A review of a minibinder designed against a Chloroflexota RNA methyltransferase

The starting design was a helical minibinder of 73 residues that lay with its first and third helices against an RNA methyltransferase from Chloroflexota. All structures and binding outcomes described here were predicted by computer, and none was measured in an experiment.

Target sequence: MTNWQSAAEAIKRTYTAKGRVASGCYSIEGIRLHERALRANAPLQLVLAAERYQEQPPARVQQLLAALPAADIPVYTVPDEVMTDLTDGRSLGGFLGLVKLPPPPALDAITQTPHPLLLITVDVVDPGNLGAMLRTGHASGITAFITIGGSDPFHSKAVRTSMGSLFKIPILPQADPGLLLAHLKKANIQTVGATAQNGIPLPQADFSGRGTAVFMGSEYFGLPEAIAHQLDSLVTIPMAEGIDSLSINAATAVILYEIGRKNV

Starting binder sequence: MSKKEKLKKAVKKGKKTMYEFLKEILEVKLEDGDITKKEYDRELEKAEKKLKKMDSLEEVDKFKEEVKAKYLN

A model of the two together, with the target as the first chain:
């Protein structure tokens, strides 16, 4: 990589699913996410910085611009209008970074954690919801984040909404549901699905086993029946009369909090 | 409300939910560059016409599985 034009093209390739697969990379945006990437030792390959930071950058930006070369990460200055185009007009501090995709964790490594708390998403299409659920799970003590179908957790919108949690939590994208369920059973990990109706009321659910894998389905259709029928239990969040659902991220937060509360 | 009216209402709601599900999938695909704006518009129009003709939840469920197989694997 010898100039900012080539670096910008490398970033642009990560904006599509095919480009992420072909390059083995994804991108991050903004000052805070770069700071979090450095603290987590994420494999940053290069960074684009807005031209306006060549003169009198704020102290926070100055610190970031010093830290990146100190970590042997090349920094390319780009024209401000190029940064604006690459970020679709988002004014997020004038930084874009190219990060190498982590190898997916092995299922055995995930299931052999001493007290696994796994969050599995099934057919979650909105990448903003995926990132938010990853953030919520991270805050709630999950040990891995696993997707089945749906959008890619390394989609740029999911990366943004995860707020840096993607650097801290093992992520297994596009898991095979049969293989996953077989590993969970072998490892004595309780499988629990969320359903809007006809599950065990959440306050009455038991989570006393070795570990828990929580399955969250799509906002549109919930869990596919083929998956739901294979789980140890289904739980329902009791709701006030006249309301029948929460956002998928809110439901995730409620369920994970209840599991944590019962295991304290 | 009669059983027939409840079922008709459920089918109408199911069709609306299915349309919104497909629309979200296509929006993500468009944003990812996997489809063009022209393809997005065409697929939505085809889905609207197809859903309008459906009279049962079984038909909606079959369409849902087709969409998942086509776009979410």
């Amino acid at each position: 990589m010898t100039n900012w034009q080539s670096a910008a093209e490398a970033i642009k390739r990560t904006y599509t699913a095919k480009g992420r697969v072909a390059s083995g990379c994804y991108s991050i945006e903004g000052i805070r996410l770069h700071e979090r990437a450095l603290r987590a030792n994420a494999p940053l390959q290069l960074v684009l910085a807005a031209e306006r930071y060549q003169e009198q950058p704020p102290a926070r930006v100055q610190q970031l611009l010093a830290a990146l070369p100190a970590a042997d990460i090349p920094v390319y200055t780009v024209p401000d209008e190029v940064m604006t185009d690459l970020t679709d007009g988002r004014s997020l501090g004038g930084f874009l970074g190219l990060v190498k995709l982590p190898p997916p964790p092995a299922l055995d490594a995930i299931t052999q954690t001493p007290h696994p708390l796994l969050l599995i998403t099934v057919d979650v299409v909105d990448p903003g919801n995926l990132g938010a659920m990853l953030r919520t799970g991270h805050a709630s003590g999950i040990t891995a984040f696993i997707t089945i179908g749906g959008s890619d957790p390394f989609h740029s919108k999911a990366v943004r909404t995860s707020m840096g949690s993607l650097f801290k939590i093992p992520i297994l994208p596009q898991a095979d549901p049969g293989l996953l369920l077989a590993h969970l059973k072998k490892a004595n990990i309780q499988t629990v699905g969320a359903t809007a109706q006809n599950g065990i009321p959440l306050p009455q659910a038991d989570f006393s086993g070795r570990g828990t894998a929580v399955f969250m389905g799509s906002e549109y259709f919930g869990l596919p029946e083929a998956i739901a029928h294979q789980l140890d239990s289904l739980v329902t969040i009791p709701m006030a009369e006249g309301i029948d659902s929460l956002s998928i991220n809110a439901a995730t937060a409620v369920i994970l909090y209840e599991i944590g509360r019962k295991n304290v | 409300m009669s059983k027939k009216e409840k079922l008709k209402k459920a089918v109408k709601k199911g069709k609306k939910t299915m349309y919104e599900f497909l629309k979200e999938i296509l929006e993500v695909k468009l944003e990812d560059g996997d489809i063009t704006k022209k393809e997005y518009d065409r697929e939505l129009e085809k889905a609207e016409k197809k859903l309008k003709k459906m009279d049962s939840l079984e038909e909606v469920d079959k369409f849902k599985e087709e969409v998942k197989a086509k776009y979410l694997n």

Helix 1 supplied most of the interface. Its Thr17, Met18, Phe21, Ile25 and Val28 covered a largely hydrophobic surface formed by target Val125, Pro127, Tyr220 and Phe221. Binder Glu24 sat near the like charge of target Asp126, while binder Asp32 made a salt bridge to target Arg20 and a hydrogen bond to target His155. From helix 3, Lys64 rested on target Phe221, Lys68 paired with target Asp123, and Leu72 lay against target Asp123, Val125 and Gly150.

Round 1. The mutations E24L and V28Q gave a design inferior to the start by the score. Binder Leu24 removed the repulsion with target Asp126, kept its packing on target Val125 and Tyr220, and reached target Glu219. Binder Gln28, however, held only target Pro127 and let go of Val125. Elsewhere, binder Asp32 lost its salt bridge and binder Leu72 came away from target Asp123 and Gly150, losses that may have outweighed the relief of charge.

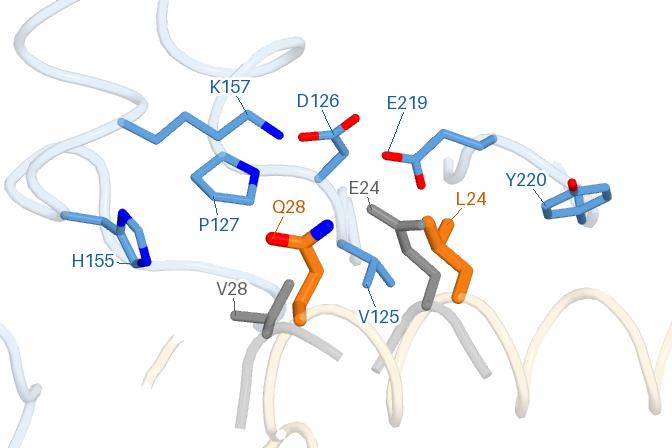
E24L and V28Q near target Val125, Asp126, Pro127 and Tyr220, with old side chains in gray, new ones in orange and target residues in blue. Here and below, any dashes link polar atoms that lie close in one sampled model; some don't hold up in repeat predictions, and the text doesn't count them.

Round 2. With I25K and K64L, the design was far inferior by the score. No reliable binding position was predicted, so the new contacts were unknown. Binder Ile25 had rested on target Val125, a nonpolar partner probably ill suited to a charged lysine, but the change at binder position 64, over target Phe221, could also have contributed.

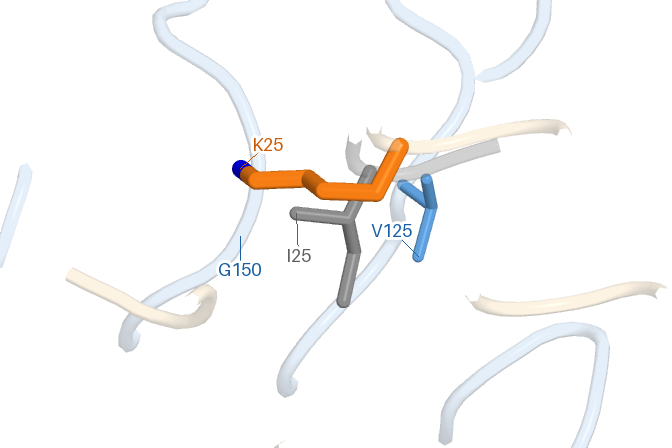
I25K beside target Val125 and Gly150.

Round 3. T17L, E24F and G33E together proved far inferior to the start, and the binder could not be placed with confidence. Binder Thr17 and Glu24 had both touched target Tyr220, where bulkier hydrophobic groups may have fitted poorly. Binder Gly33 had only grazed target Thr16, although replacing a loop glycine can also strain the backbone.

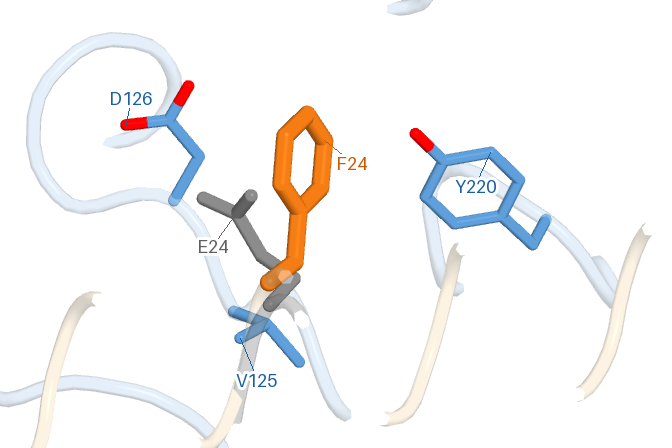
E24F with target Val125, Asp126 and Tyr220.

Round 4. The combination of F21M, V28T and K64Y was far inferior by the score. Its docking was uncertain. Binder Phe21 had spanned target Val125, Tyr220 and Phe221, and a flexible methionine plausibly replaced that ring poorly. The other mutations also altered interface residues, so no single cause was established.

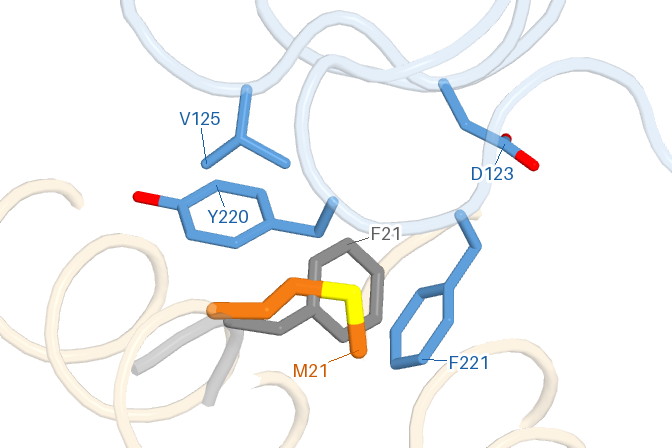
F21M, overlaid on the earlier design's pose, among target Asp123, Val125, Tyr220 and Phe221.

Round 5. E20A, E24Q and D34P left the design inferior to the start. Binder Ala20 settled against target Tyr220, binder Gln24 hydrogen bonded to the same tyrosine, and binder Asp32 gained a backbone hydrogen bond with target Ala17. The proline gave up only faint contacts with target Ala17 and Lys18. These mostly favorable changes did not explain the result.

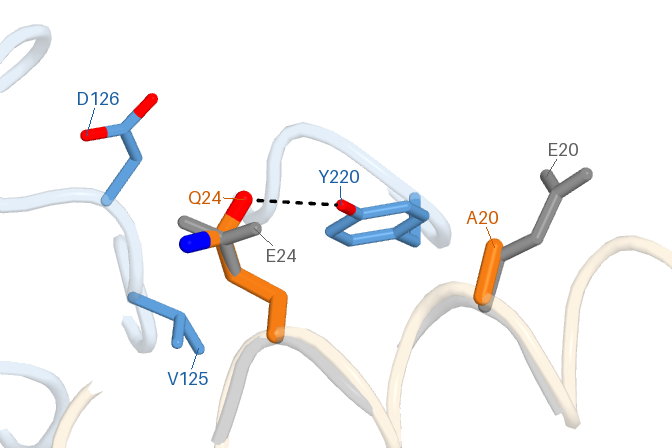
E24Q and E20A facing target Val125, Asp126 and Tyr220.

Round 6. By the score, a variant carrying M18W and E31T was far inferior. It yielded no dependable model of the complex. Binder Met18 had leaned on target Phe221, whereas binder Glu31 had scarcely reached target Tyr15 and His155. A tryptophan too large for the methionine's place was one possible cause.

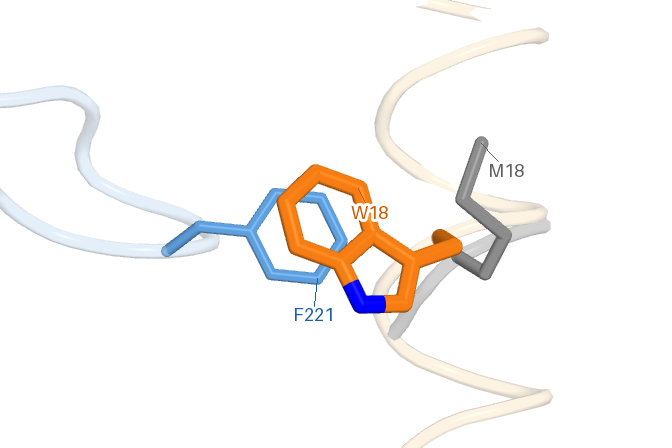
M18W next to target Phe221, with the variant superimposed on the earlier design's pose.

Round 7. E24K and K68R made the design superior by the score, and it became the best design so far. Binder Lys24 kept the packing on target Val125 and Tyr220 and turned the repulsion with target Asp126 into a salt bridge, although it approached the positive target Lys157. Binder Arg68 preserved the bridge to target Asp123 and added contact with target Pro224. Matching the acidic residues while retaining the packing probably helped, though neither mutation was tested alone.

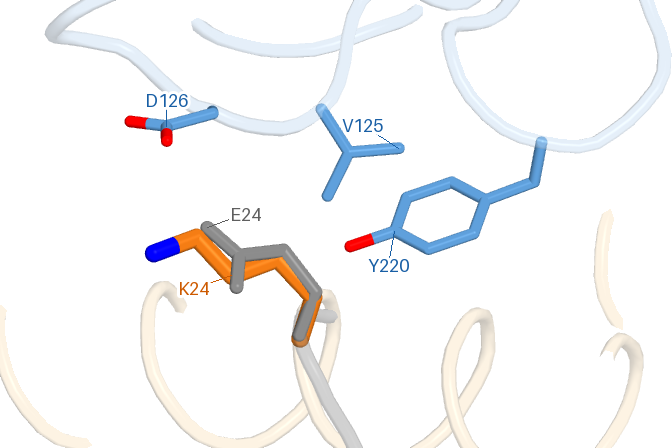
E24K alongside target Val125, Asp126 and Tyr220.

Round 8. Adding V28F and N73D produced a design far inferior to the best design so far. The binder's placement became unreliable. Binder Val28 had sat on target Pro127, while the binder's terminal Asn73 had merely brushed target Gln174, so crowding by the aromatic ring seemed the likelier explanation.

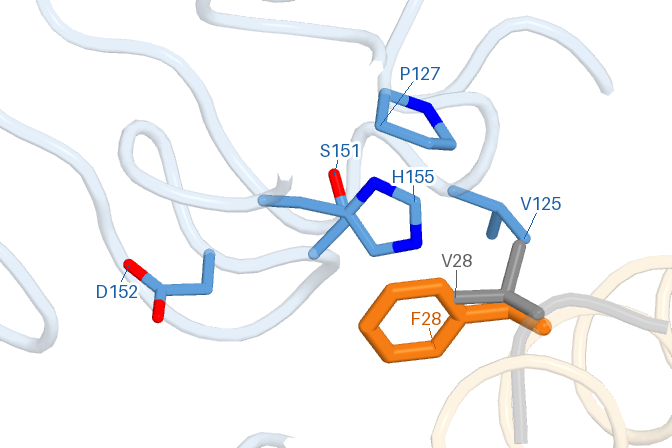
V28F amid target Val125, Pro127, Ser151 and His155.

Round 9. T17K, V28T and K64Y were together inferior by the score. Binder Lys17 hydrogen bonded to the backbone of target Tyr220 but no longer packed against that residue, and binder Tyr64 stayed on target Phe221. Binder Thr28 kept target Pro127 and bonded to the backbone of target Val125, which binder Leu72 now also touched. Burying a hydroxyl in this nonpolar patch may have cost more than its hydrogen bond returned.

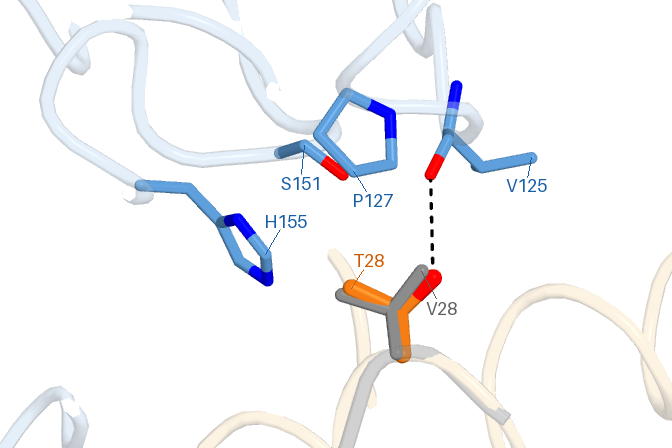
V28T with target Val125, Pro127, Ser151 and His155.

Round 10. After V28L and D34E, the score was essentially unchanged, and neither mutation was kept. Binder Leu28 reached target Val125 as well as Pro127, and binder Glu34 met target Thr16, while binder Glu20 lost its packing on target Tyr220. Position 28 thus appeared to tolerate a slightly larger aliphatic side chain.

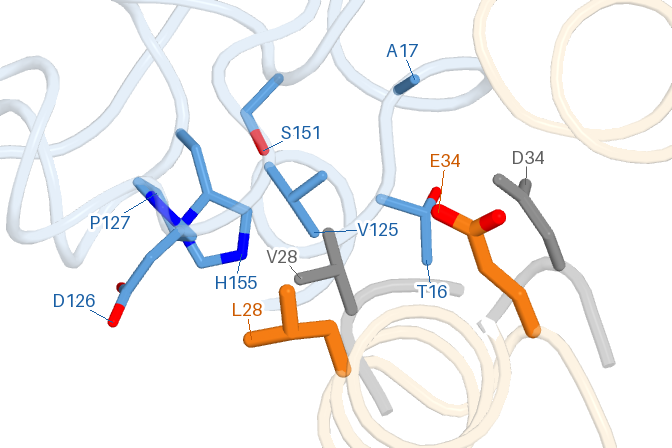
V28L and D34E near target Thr16, Ala17, Val125 and Pro127.

Round 11. F21Y, R68N and N73F came out about level with the best design so far and were not carried forward. Binder Tyr21 retained the phenylalanine's partners, consistent with either ring serving there. Binder Asn68 gave up the bridge to target Asp123 and the contact with target Pro224, binder Phe73 found no stable partner, and binder Leu72 gained target Val125. Either that bridge mattered little or other changes offset its loss.

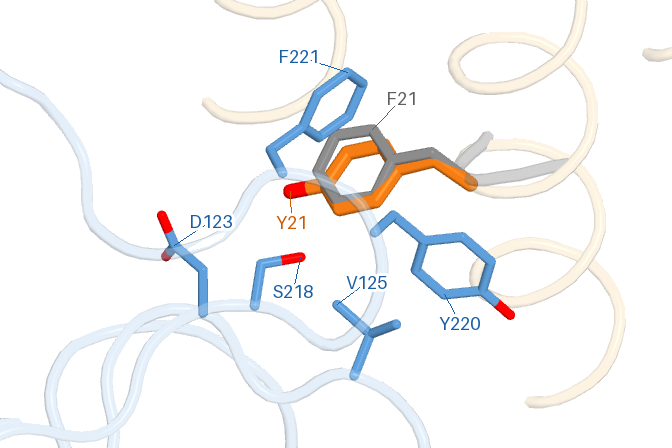
F21Y among target Val125, Tyr220 and Phe221.

Round 12. The pair T17K and D34E made no appreciable difference to the score, so the best design so far stood. Binder Lys17 bonded to the backbone of target Tyr220 while packing on both Tyr220 and Phe221. Binder Glu34, like the aspartate before it, only skimmed target Ala17. The added hydrogen bond brought no evident benefit in this setting.

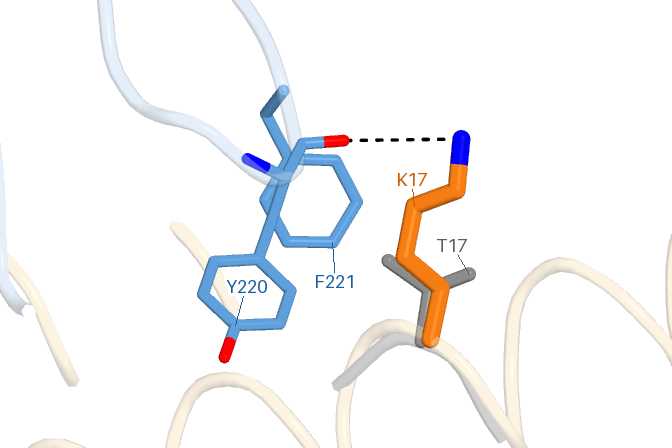
T17K against target Tyr220 and Phe221.

Round 13. D32L with L72P was far inferior by the score, and no trustworthy bound arrangement emerged. Binder Asp32 had made a salt bridge to target Arg20 and a hydrogen bond to target His155, neither of which leucine could supply. Proline replaced a leucine that had touched target Asp123, and it may have distorted the end of binder helix 3. Either change could have been responsible.

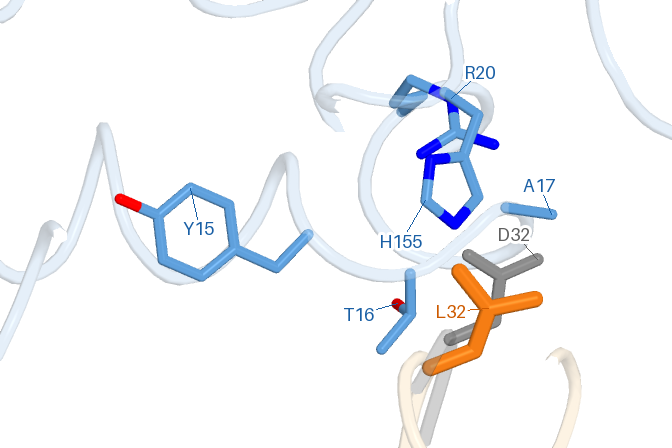
D32L with target Thr16, Ala17, Arg20 and His155.

Round 14. With G14N, D34L and K64Y, the design was superior by the score, and all three were carried forward. Binder Leu34 packed against target Ala17, which the aspartate had hardly reached. Binder Tyr64 offered target Phe221 an aromatic partner in place of a lysine, and binder Asn14 made a glancing contact with that phenylalanine. Better nonpolar packing at both ends of the interface was a reasonable explanation, and replacing a helical glycine may also have helped. K64Y had appeared in inferior combinations earlier, so it did not ensure a gain.

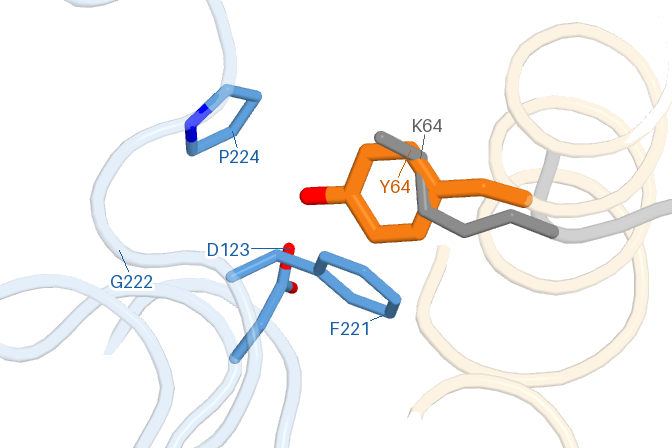
K64Y beside target Asp123, Phe221, Gly222 and Pro224.

Round 15. T17K, E31D and D61K yielded a design superior by the score, which became the best design so far. Binder Asp31 hydrogen bonded to target His155, which the longer glutamate had only grazed. Binder Lys61 formed a salt bridge with target Glu225 from a position previously without steady contact, and binder Lys17 again bonded to the backbone of target Tyr220. Since T17K had brought no gain in rounds 9 and 12, the other two were the likelier contributors, though neither was isolated.

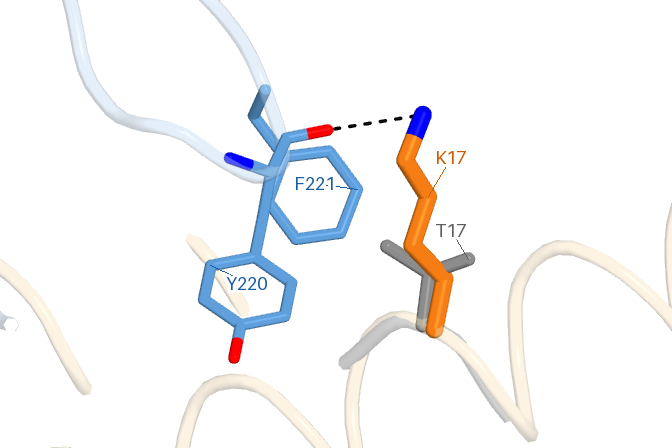
T17K shown with target Tyr220 and Phe221.

Round 16. F21I, V28Y and D32S made the design far inferior by the score. Its position on the target could not be resolved. The mutations removed the ring lying on target Val125, Tyr220 and Phe221, put a bulky side chain by target Pro127, and took away the charge that paired with target Arg20. Any of these could have accounted for the decline.

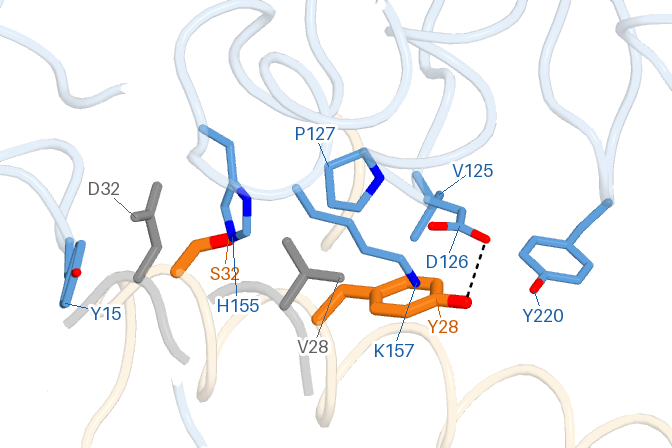
D32S and V28Y near target Tyr15, Val125, Pro127 and His155.

The best design overall came from round 15 and was far superior to the start by the score, with a confidently predicted interface. It carried G14N, T17K, E24K, E31D, D34L, D61K, K64Y and K68R.

Final binder sequence: MSKKEKLKKAVKKNKKKMYEFLKKILEVKLDDGLITKKEYDRELEKAEKKLKKMDSLEEVKKFYEEVRAKYLN

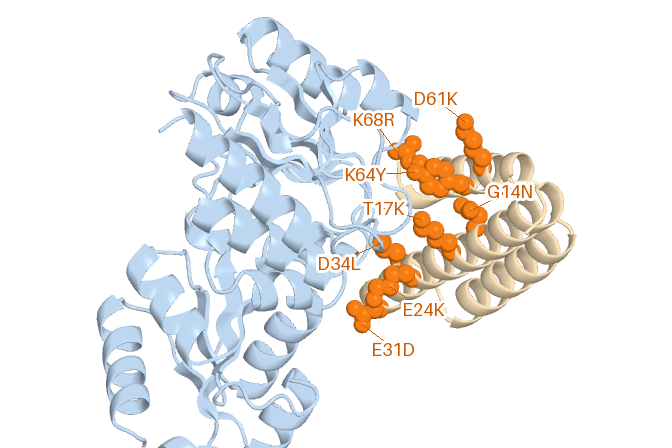
The whole final complex, with the target in pale blue, the binder in pale orange and side chains that differ from the start as orange spheres.

The predictions favored a hydrophobic face on binder helix 1 over target Val125, Pro127, Tyr220 and Phe221. On the binder this meant an aromatic ring at position 21, methionine at 18, isoleucine at 25, and valine or leucine at 28. Binder Tyr64 on target Phe221 and binder Leu34 on target Ala17 extended that packing.

Around this face, the predictions favored complementary polar groups: binder Lys24 for target Asp126, Lys61 for target Glu225, Asp31 for target His155 and Asp32 for target Arg20. Binder Arg68 paired with target Asp123 but seemed replaceable, and binder position 17 accepted threonine or lysine. The changes to avoid in the binder were aromatic or polar residues at 28, loss of the ring at 21 or the carboxylate at 32, lysine at 25, tryptophan at 18 and proline at 72. No design with an uncharged residue at 24 improved the score. Because every round combined mutations, these preferences remained inferences about predicted binding.